A glutamate on one of the target's helices, flanked a turn away on either side by a proline and a leucine, puts a negative charge among the nonpolar side chains of this binding site. The target is the Activator of Hsp90 ATPase homologue 1/2-like C-terminal domain-containing protein from Chitinophaga, possibly just one domain of it, and the binder is an antibody Fv. Every structure and binding outcome here is a prediction from a modelled interface, not a measurement.

Target sequence: MRKLFIEKAIIIDAHISDVWKVLTDPQLNKQWIQEWWPELETLEADWRPGGHVVWKLKDGQTGADGKVTIADPYTMLSFSFRINEPNTSKQEIITYKLEERDNHTYLLVTVGDYGDTPEHELCYPGAVESWDLSLPKIKALSEK

Starting binder: VH: DVQLQESGPSLVKPSQTLSLTCSVTGDSSTYHSISWIRKFPGNRLEYMGYVSFDGDTNYNPSLKSRISITRDTSKNQYYLDLNSVTTEDTATYYCANMIKPYWGQGTLVTVSA VL: DIVLTQSPATLSVTPGNSVSLSCRASQSVGSSLHWYQQKSHESPRLLIKAASTRLSGIPSRFSGSGSGTDFTLSINSVETEDFGMYFCQQRGNFNLTFGGGTKLEIK

The two are predicted to dock like this:
């Protein structure tokens, strides 16, 4: 199948540690994910290699889960993301890369592969739009 | 509370350019993704296109030769231009974010000689 | 283009009765099918996202089902506030399309 990845970058006028906190802290993470997923209630996360990450919904069910593969503080975080749907083989790898630039932080988000099956590719447009909502919110939260 | 408001002329002559503005208020953020949708007489809805928070655009292929969606982030305004209109472009025009979601109230534009 | 065909075009119902509205896609959209309500002189209101997920604030009498090409919006015990237009929308590709709509009216 063809490779199909979201690859989006944003410049944030904040210290890299503030950006890292917005990406990983459960209360802050909730705020930018709720831009597209208002049903989200809480994040339970162990941000270490092999750790589990669980997004729980307001109705008490698991909305998504994942496993951390890379956790290099203030530099790189990579984890699987499986939204809870009938097809349980469908998951993405989300990767954040951070670089410090003269009191700015460069954040690169890579998500995929959406092109591994035709069924998974149907999720790509909605995912792109969800990240178009989340990235500006991540920036705003970081700069507070 | 994010609020969207469409503005522009209510009457446009055939062959002219239809130009509408979507003004965003009630949010301190200037980073929005905005779609334009229209409803024809007879209640048919058509997606026209969108502009992402970083300025990328996507257009309905049936309109791609005539449409332009632009923005001025300093004014928190988003613009629709539709060139070479005909009476078939008479519709109520909405700006929206369809995911969050939030929608403007819509503005009726009539194309008539 | 992915064509969405809604049926029936008009559905007359006495308040208190239940109805089902159909949306059929010309090709599979997976679960990327959404339902909107639009009342006279109002903007479209999203009811159901991703085939079956009801948005916060939407009454529980609304439910959605289906996947692939065949989708249903059900309204149990229709209330007078429910009358209006209902549209399905697919988001399986970037060229988003709507169905032609079903008008729900009082019998």
């Amino acid at each position: 199948m063809r490779k199909l990845f979201i690859e989006k970058a944003i410049i944030i006028d904040a210290h890299i540690s503030d950006v890292w906190k917005v990406l990983t802290d459960p209360q802050l993470n909730k705020q930018w994910i709720q831009e597209w997923w208002p049903e989200l209630e809480t994040l339970e996360a162990d941000w270490r290699p092999g750790g589990h990450v669980v997004w729980k919904l307001k109705d008490g069910q698991t909305g998504a889960d994942g496993k951390v593969t890379i956790a290099d503080p203030y530099t790189m975080l990579s984890f699987s993301f499986r939204i809870n749907e009938p097809n349980t083989s469908k998951q993405e790898i989300i990767t954040y890369k951070l670089e410090e630039r003269d009191n700015h932080t460069y954040l690169l988000v890579t998500v995929g592969d959406y092109g591994d099956t035709p069924e998974h590719e149907l999720c790509y447009p909605g995912a792109v739009e969800s990240w178009d909502l989340s990235l500006p919110k991540i920036k705003a939260l970081s700069e507070k | 509370d994010v609020q969207l408001q469409e503005s522009g002329p209510s009457l446009v002559k055939p062959s002219q350019t239809l130009s509408l503005t979507c003004s965003v208020t009630g949010d301190s953020s200037t980073y929005h993704s905005i779609s334009w949708i229209r409803k024809f007489p007879g209640n048919r809805l058509e997606y026209m296109g969108y502009v992402s928070f970083d300025g990328d655009t996507n257009y309905n292929p049936s309109l791609k030769s005539r449409i332009s969606i632009t923005r001025d982030t300093s004014k928190n305004q988003y613009y629709l231009d539709l060139n070479s209109v005909t009476t078939e472009d008479t519709a109520t025009y909405y700006c929206a974010n369809m995911i969050k979601p939030y929608w403007g109230q819509g503005t009726l534009v009539t194309v008539s000689a | 283009d992915i064509v969405l065909t809604q049926s029936p075009a008009t559905l007359s119902v006495t308040p208190g009765n239940s109805v089902s509205l159909s949306c059929r896609a010309s090709q599979s959209v997976g679960s990327s099918l959404h339902w909107y309500q639009q009342k006279s002189h109002e903007s479209p209101r999203l009811l159901i996202k991703a085939a079956s997920t009801r948005l916060s604030g939407i009454p529980s009498r609304f439910s959605g089902s289906g996947s692939g090409t065949d989708f249903t919006l059900s309204i149990n015990s229709v209330e007078t506030e429910d009358f209006g237009m209902y549209f399905c929308q697919q988001r399986g590709n970037f060229n988003l399309t709507f169905g032609g709509g079903t008008k729900l009216e009082i019998k």

Numbering runs sequentially along each chain, not by an antibody scheme. The glutamate is target Glu129, which starts in a salt bridge with light-chain Arg91. The light chain also meets target Leu122, Tyr124, Pro125, Val128 and Glu39. The heavy chain covers target Asp132, Leu133, Leu135, Pro136 and Lys139, along with Glu35 and Trp36. Each design is built on the running best, initially the starting binder, and compared with it.

## Design 1: heavy-chain 97

Does heavy-chain N97H strengthen or weaken the complex? It is predicted to weaken it. In CDR-H3, Asn97 rests against target Leu133, whereas histidine keeps no consistent contact with the target. The larger, stiffer ring may fit this spot poorly. Heavy-chain Phe53 newly reaches target Ile10, but Asn97 stays.

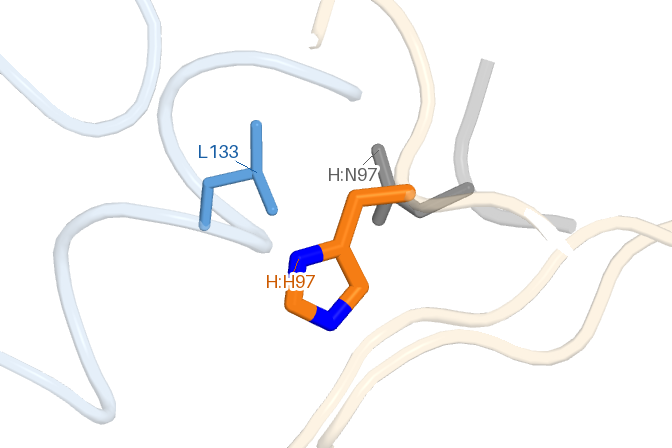
Heavy-chain N97H beside target Leu133, with the old side chain in gray, the new one in orange and the target in blue. Dashes in these pictures mark polar contacts in a single prediction; the description keeps to bonds found in a majority of the models.

## Design 2: heavy-chain 99

Which binds more tightly, the heavy-chain I99V variant or the running best? The variant, by prediction. Ile99 in CDR-H3 lies against target Trp36 and Leu133, while valine lies against Glu129 and Leu133. Being one carbon shorter but still nonpolar, it may sit more comfortably against the helix. Heavy-chain Phe53 again reaches target Ile10, which did not rescue Design 1. I99V is carried forward.

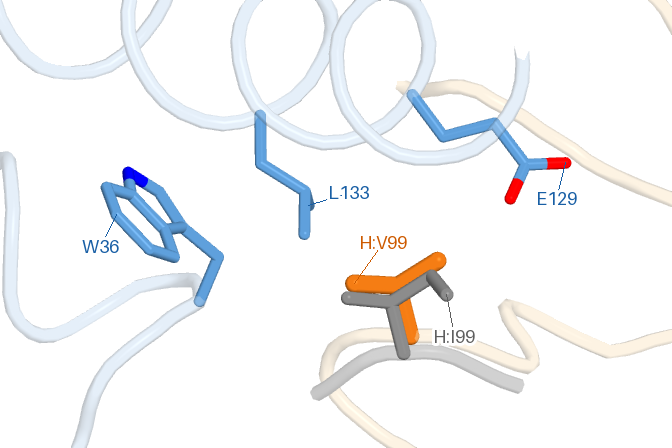
Heavy-chain I99V with target Trp36, Glu129 and Leu133.

## Design 3: light-chain 92

Does light-chain G92R make the binder stick better? No, predicted binding is far worse. Gly92 in CDR-L3 just grazes target Glu121, Leu122 and Pro125. With arginine, no reliable complex is modelled, so its contacts are unknown. A long side chain may lack room where glycine has none to fit. Gly92 stays.

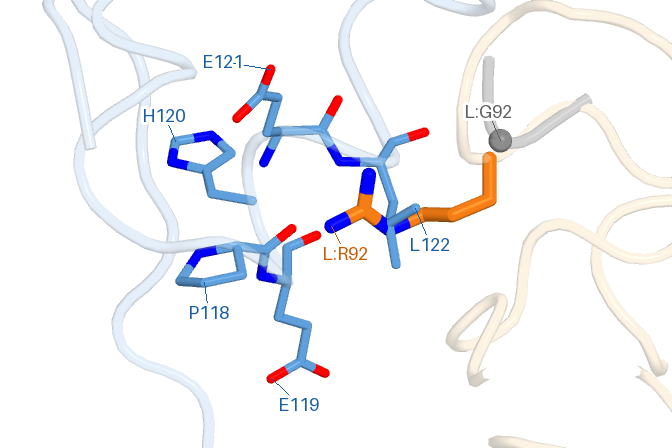
Light-chain G92R laid onto the earlier design's pose, with target Pro118, Glu119, His120, Glu121 and Leu122.

## Design 4: heavy-chain 33 and light-chain 28

Were the binder to carry heavy-chain S33G and light-chain S28F, how would it fare? It is expected to bind far worse. Ser33 in CDR-H1 lightly brushes target Asp132, and Ser28 in CDR-L1 brushes target Leu122. The variant has no dependable placement on the target, and these faint contacts do not explain why. Neither replacement can be blamed separately, and both are dropped.

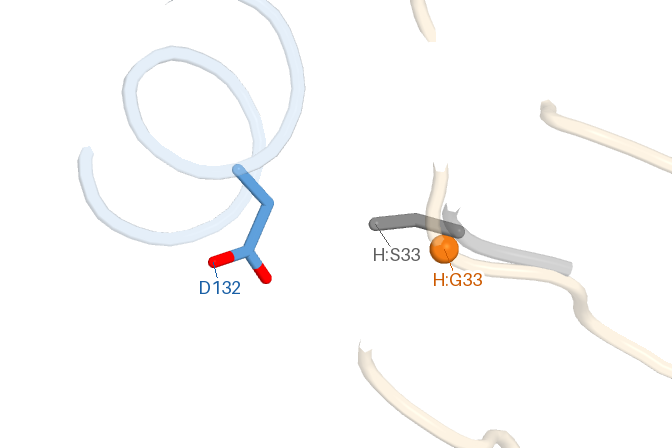
Heavy-chain S33G laid onto the earlier design's pose, with target Asp132.

## Design 5: light-chain 32

Does light-chain S32F strengthen or weaken the complex? The prediction is a stronger complex. Ser32 in CDR-L1 hydrogen-bonds to the backbone of target Leu122, and phenylalanine trades that bond for packing against Leu122 and Cys123. Elsewhere, heavy-chain Lys100 gains contact with target Leu133, and light-chain Lys49 loses a hydrogen bond to the backbone of target Trp36. Covering more of the target may help, though this does not show that a ring is needed. S32F joins the running best.

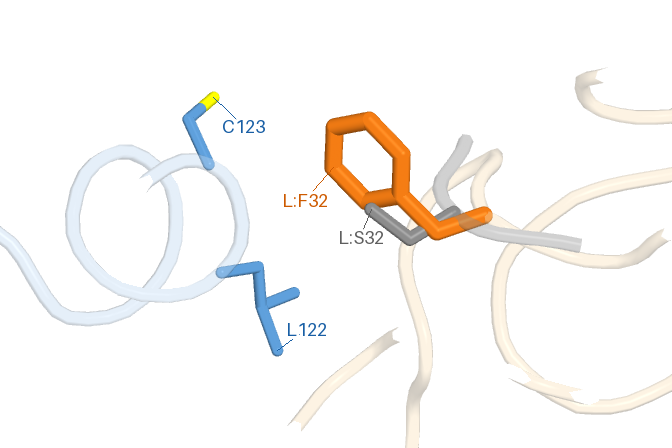
Light-chain S32F with target Leu122 and Cys123.

## Design 6: heavy-chain 31 and 50

Compare the variant carrying heavy-chain Y31R and Y50F with the running best: which binds more tightly? The running best, by a wide predicted margin. Tyr31 in CDR-H1 lies against target Pro136 and Lys139, and Tyr50 in CDR-H2 hydrogen-bonds to target Asp132. The variant yields no trustworthy complex. Arginine could bring positive charge near the target's lysine, and phenylalanine lacks the bonding hydroxyl. Either might matter, and both tyrosines stay.

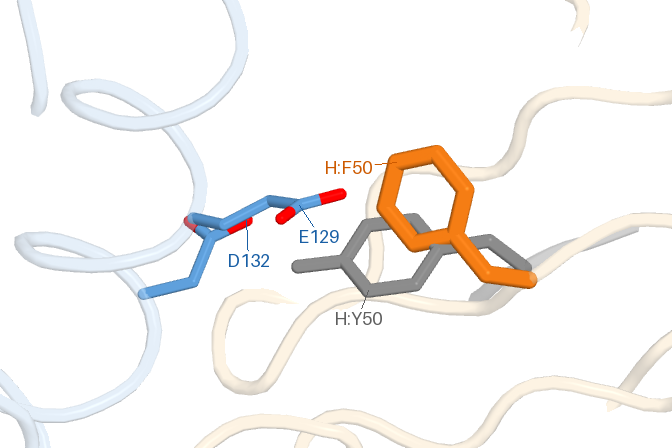
Heavy-chain Y50F laid onto the earlier design's pose, with target Glu129 and Asp132.

## Design 7: light-chain 92

Does light-chain G92A improve the binder's hold? No, predicted binding stays roughly where it was. Alanine, like glycine, only skims target Leu122 and Pro125, while heavy-chain Lys100 loses its contact with target Leu133. A methyl group seems to fit here without adding anything useful. Gly92 remains.

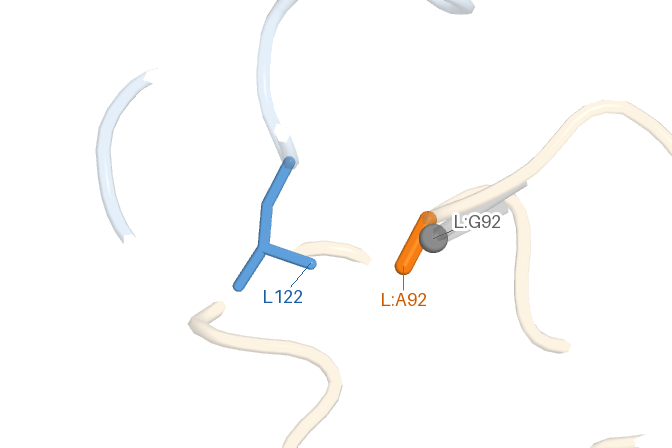
Light-chain G92A with target Leu122.

## Design 8: heavy-chain 52 and light-chain 96

How would a binder with heavy-chain S52G and light-chain L96Y fare? Likely better than the running best, the prediction says. Position 52 in CDR-H2 grazes target Asp132 as either serine or glycine. In CDR-L3, Leu96 has no lasting target contact, but tyrosine packs against target Pro125 and Glu129 and hydrogen-bonds to the glutamate. A ring tipped with a hydroxyl suits that mixed surface, yet the gain belongs to the pair, since neither replacement is tried alone. Both are carried forward.

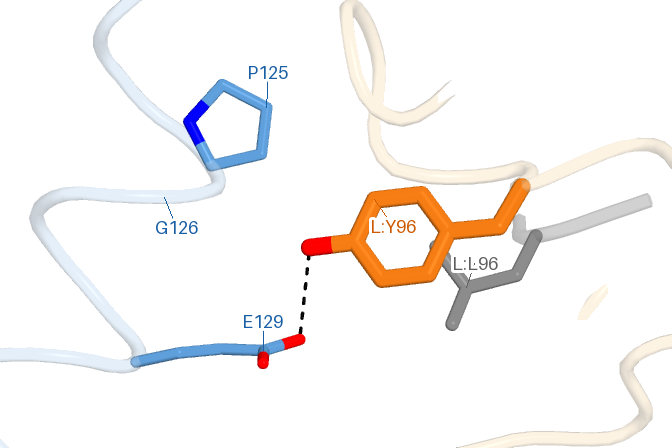
Light-chain L96Y with target Pro125, Gly126 and Glu129.

## Design 9: light-chain 32

Does light-chain F32V strengthen or weaken the complex? In the prediction, it does neither. Phe32 now touches target Thr88, Leu122 and Cys123, and the smaller valine keeps only Leu122. The ring's extra reach therefore appears dispensable in this binder. Phe32 is retained.

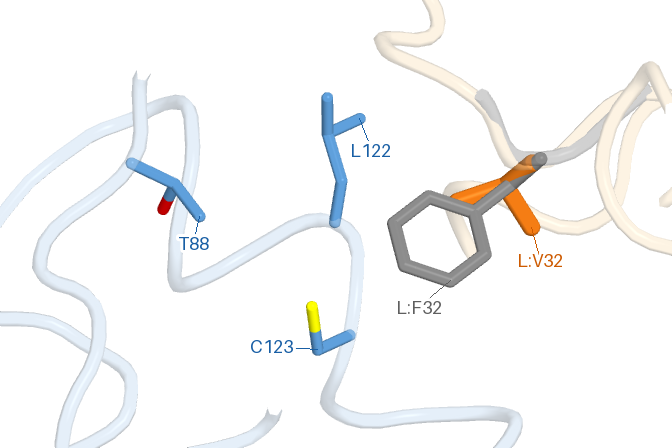
Light-chain F32V with target Thr88, Leu122 and Cys123.

## Design 10: light-chain 32

Which binds more tightly, the light-chain F32N variant or the running best? Neither; their predicted binding looks equivalent. Asparagine gives up the ring's packing and hydrogen-bonds to the backbone of target Leu122, while light-chain Arg91 loses its salt bridge to target Glu129. Serine made the same kind of bond and was bettered by phenylalanine in an earlier binder, so contacts alone do not explain this position's preferences. Phe32 stays.

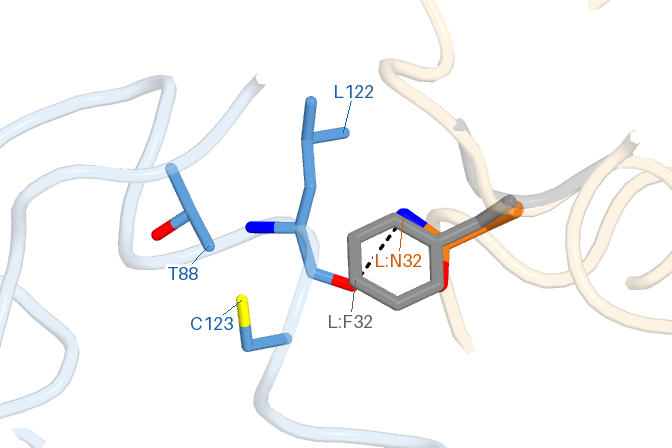
Light-chain F32N with target Thr88, Leu122 and Cys123.

## Design 11: light-chain 92

Does light-chain G92P make the binder stick better? No, it makes predicted binding worse. Proline presses against target Leu122, which glycine only grazes, but light-chain Tyr96 loses its packing with target Pro125. Proline's bulk and restricted backbone may disturb how CDR-L3 sits. Gly92 is kept.

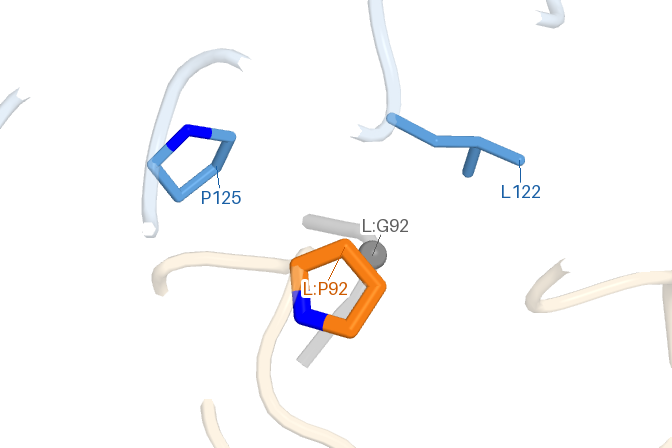
Light-chain G92P with target Leu122 and Pro125.

## Design 12: light-chain 49 and 96

Were the binder to carry light-chain K49T and Y96K, how would it compare? It is expected to bind worse. Framework Lys49 forms a salt bridge with target Glu39, whereas threonine makes no stable target contact. Lys96 swaps tyrosine's packing and hydrogen bond for a salt bridge to target Glu129, and light-chain Arg91 loses its own bridge there. The new lysine may simply displace the arginine, but the two replacements' effects cannot be separated. Neither is kept.

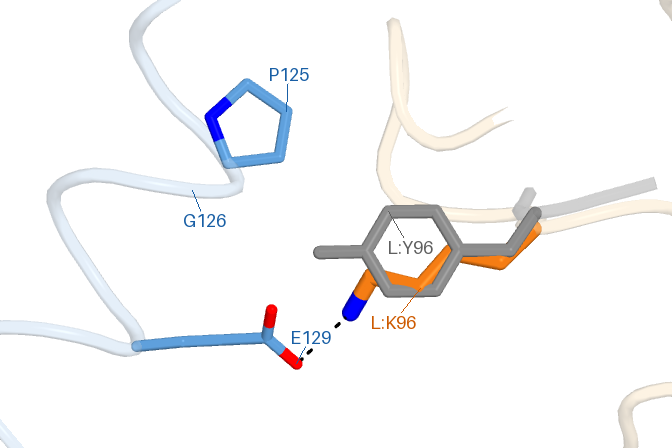
Light-chain Y96K with target Pro125, Gly126 and Glu129.

## Design 13: light-chain 96

Does light-chain Y96Q strengthen or weaken the complex? Neither, as modelled. Glutamine only brushes target Glu129, giving up tyrosine's packing and hydrogen bond, and heavy-chain Tyr31 loses contact with target Lys139. The contacts do not explain the tie, which cautions against crediting tyrosine alone for Design 8. Tyr96 remains.

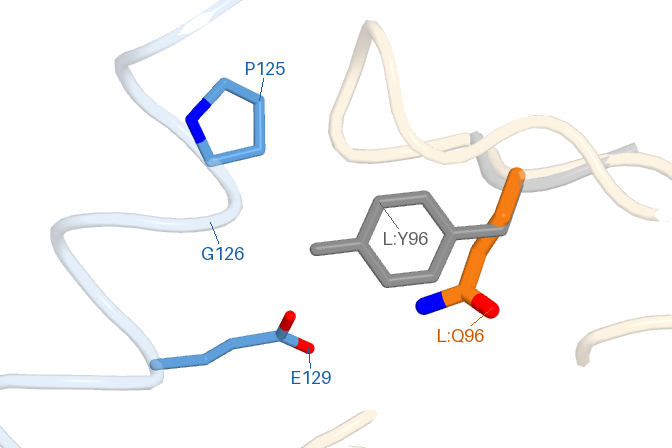
Light-chain Y96Q with target Pro125, Gly126 and Glu129.

## Design 14: light-chain 93

Which binds more tightly, the light-chain N93V variant or the running best? The running best, and the predicted gap is large. Asn93 in CDR-L3 has only a glancing contact with target Pro125, yet valine leaves no credible modelled complex. So slight a contact cannot account for this. Asparagine may support a loop shape that branched valine disfavors, and it stays.

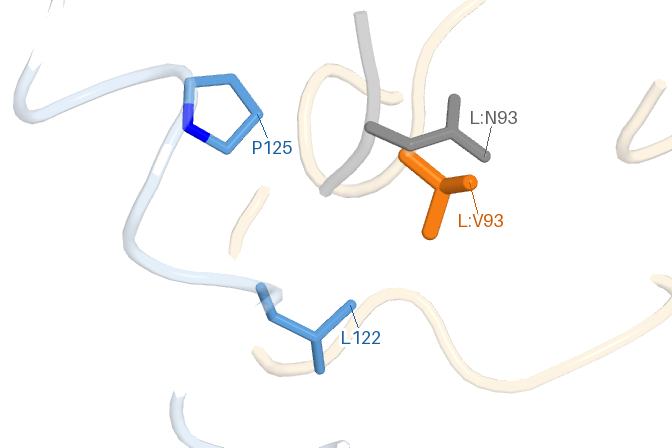
Light-chain N93V laid onto the earlier design's pose, with target Leu122 and Pro125.

## Design 15: light-chain 92

Does light-chain G92R help the present running best stick to the target? No, predicted binding is worse, though the drop is smaller than in Design 3. This time arginine is modelled against target Leu122, without a salt bridge to nearby target Glu121. As with proline, closer contact brings no benefit, which suggests limited room. Gly92 stays.

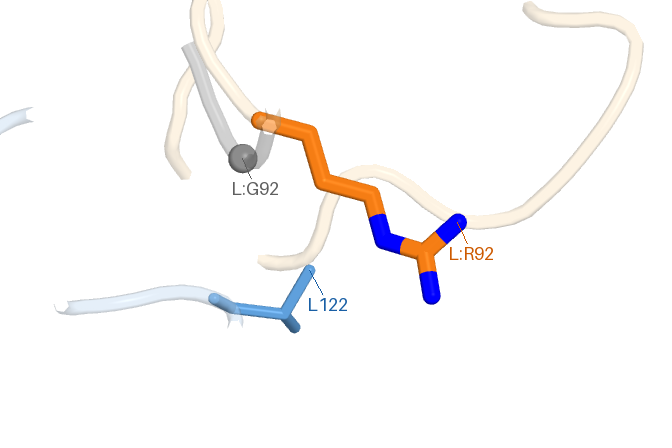
Light-chain G92R with target Leu122.

## Design 16: heavy-chain 52 and light-chain 49

How would a binder with heavy-chain G52L and light-chain K49S fare? Far worse, according to the prediction. The binder shifts on the target: Leu52 meets target Pro125, whereas glycine sat beside Asp132, and Ser49 loses lysine's salt bridge to target Glu39. Heavy-chain Tyr50 loses its hydrogen bond to target Asp132, and heavy-chain Val99 loses a contact it had acquired with target Trp36. Heavy-chain Asp54 moves away from the like charge of target Asp132, apparently too little compensation. Added bulk, the lost bridge or both could drive the shift. Neither replacement is kept.

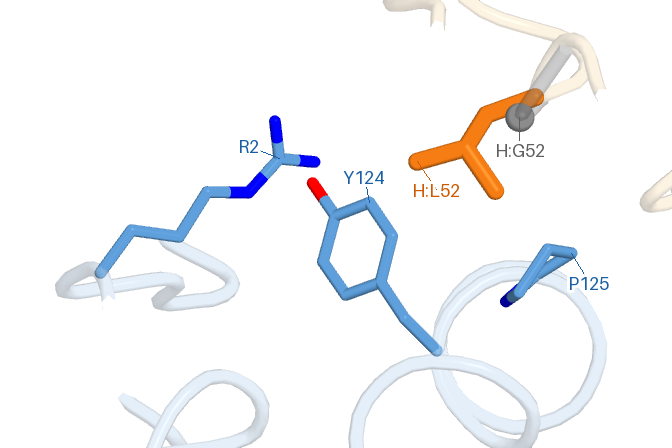
Heavy-chain G52L, with the old binder laid onto the new pose, beside target Arg2, Tyr124 and Pro125.

## Design 17: heavy-chain 31 and light-chain 96

Do heavy-chain Y31R and light-chain Y96W together strengthen or weaken the complex? They are predicted to weaken it greatly. The variant cannot be placed with confidence, so nothing is known to replace Tyr31's contacts with target Pro136 and Lys139, or Tyr96's with target Pro125 and Glu129. Tryptophan may be too large. Y31R also features in Design 6, which makes it suspect, but it is never tried alone. Both tyrosines remain.

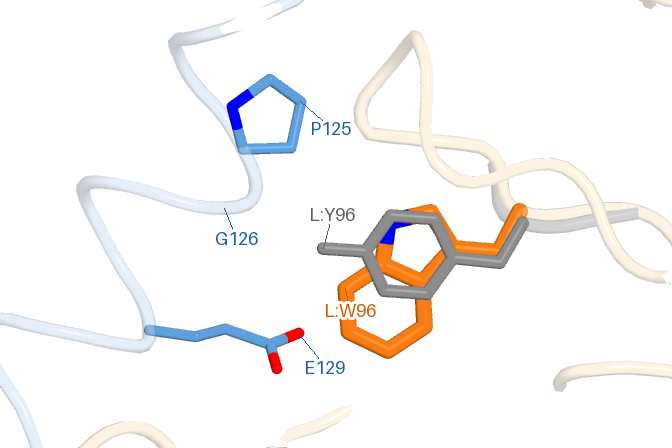
Light-chain Y96W laid onto the earlier design's pose, with target Pro125, Gly126 and Glu129.

## What this target favors

The overall best is Design 8, carrying heavy-chain S52G and I99V with light-chain S32F and L96Y. It is predicted to bind far better than the starting binder, and its interface is modelled with confidence.

Its sequence: VH: DVQLQESGPSLVKPSQTLSLTCSVTGDSSTYHSISWIRKFPGNRLEYMGYVGFDGDTNYNPSLKSRISITRDTSKNQYYLDLNSVTTEDTATYYCANMVKPYWGQGTLVTVSA VL: DIVLTQSPATLSVTPGNSVSLSCRASQSVGSFLHWYQQKSHESPRLLIKAASTRLSGIPSRFSGSGSGTDFTLSINSVETEDFGMYFCQQRGNFNYTFGGGTKLEIK

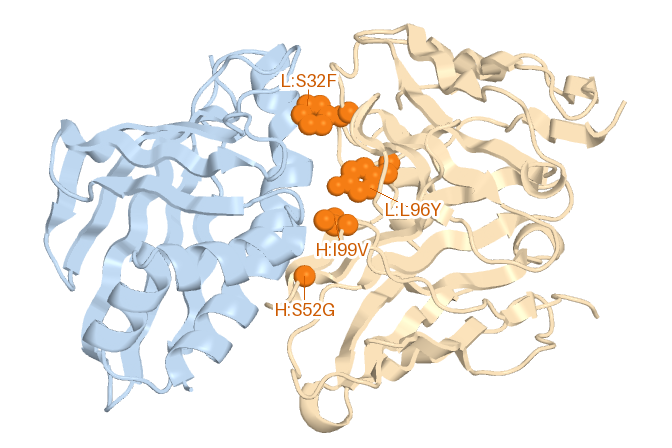
The whole final complex, with the target in pale blue, the binder in pale orange and side chains that differ from the start as orange spheres.

The predictions favor a binder that covers the target's helical face with aromatic and compact nonpolar side chains. Heavy-chain Tyr31 lies against target Pro136 and Lys139, heavy-chain Phe53 against target Ile10, Asp132, Leu135 and Pro136, and light-chain Phe94 against target Tyr124, Pro125 and Val128. Near target Leu133, the heavy chain does better with valine than isoleucine at 99, and with asparagine than histidine at 97.

In the favored design, the target's acidic residues have polar partners: light-chain Arg91 and Tyr96 for Glu129, heavy-chain Tyr50 for Asp132, heavy-chain Lys100 for Glu35 and light-chain Lys49 for Glu39. At the edges, heavy-chain Asp54 pairs with target Lys8, and light-chain Ser67 hydrogen-bonds to target Asn87. Most of these contacts are never tested singly. There is some latitude in the light chain, where position 32 accepts phenylalanine, valine or asparagine, and 96 accepts tyrosine or glutamine.

The predictions favor keeping light-chain 92 as glycine or alanine, avoiding arginine and proline, and keeping asparagine over valine at light-chain 93. Less certainly, because the evidence comes from paired replacements, they argue against arginine at heavy-chain 31, bulk at heavy-chain 52 and removing light-chain Lys49.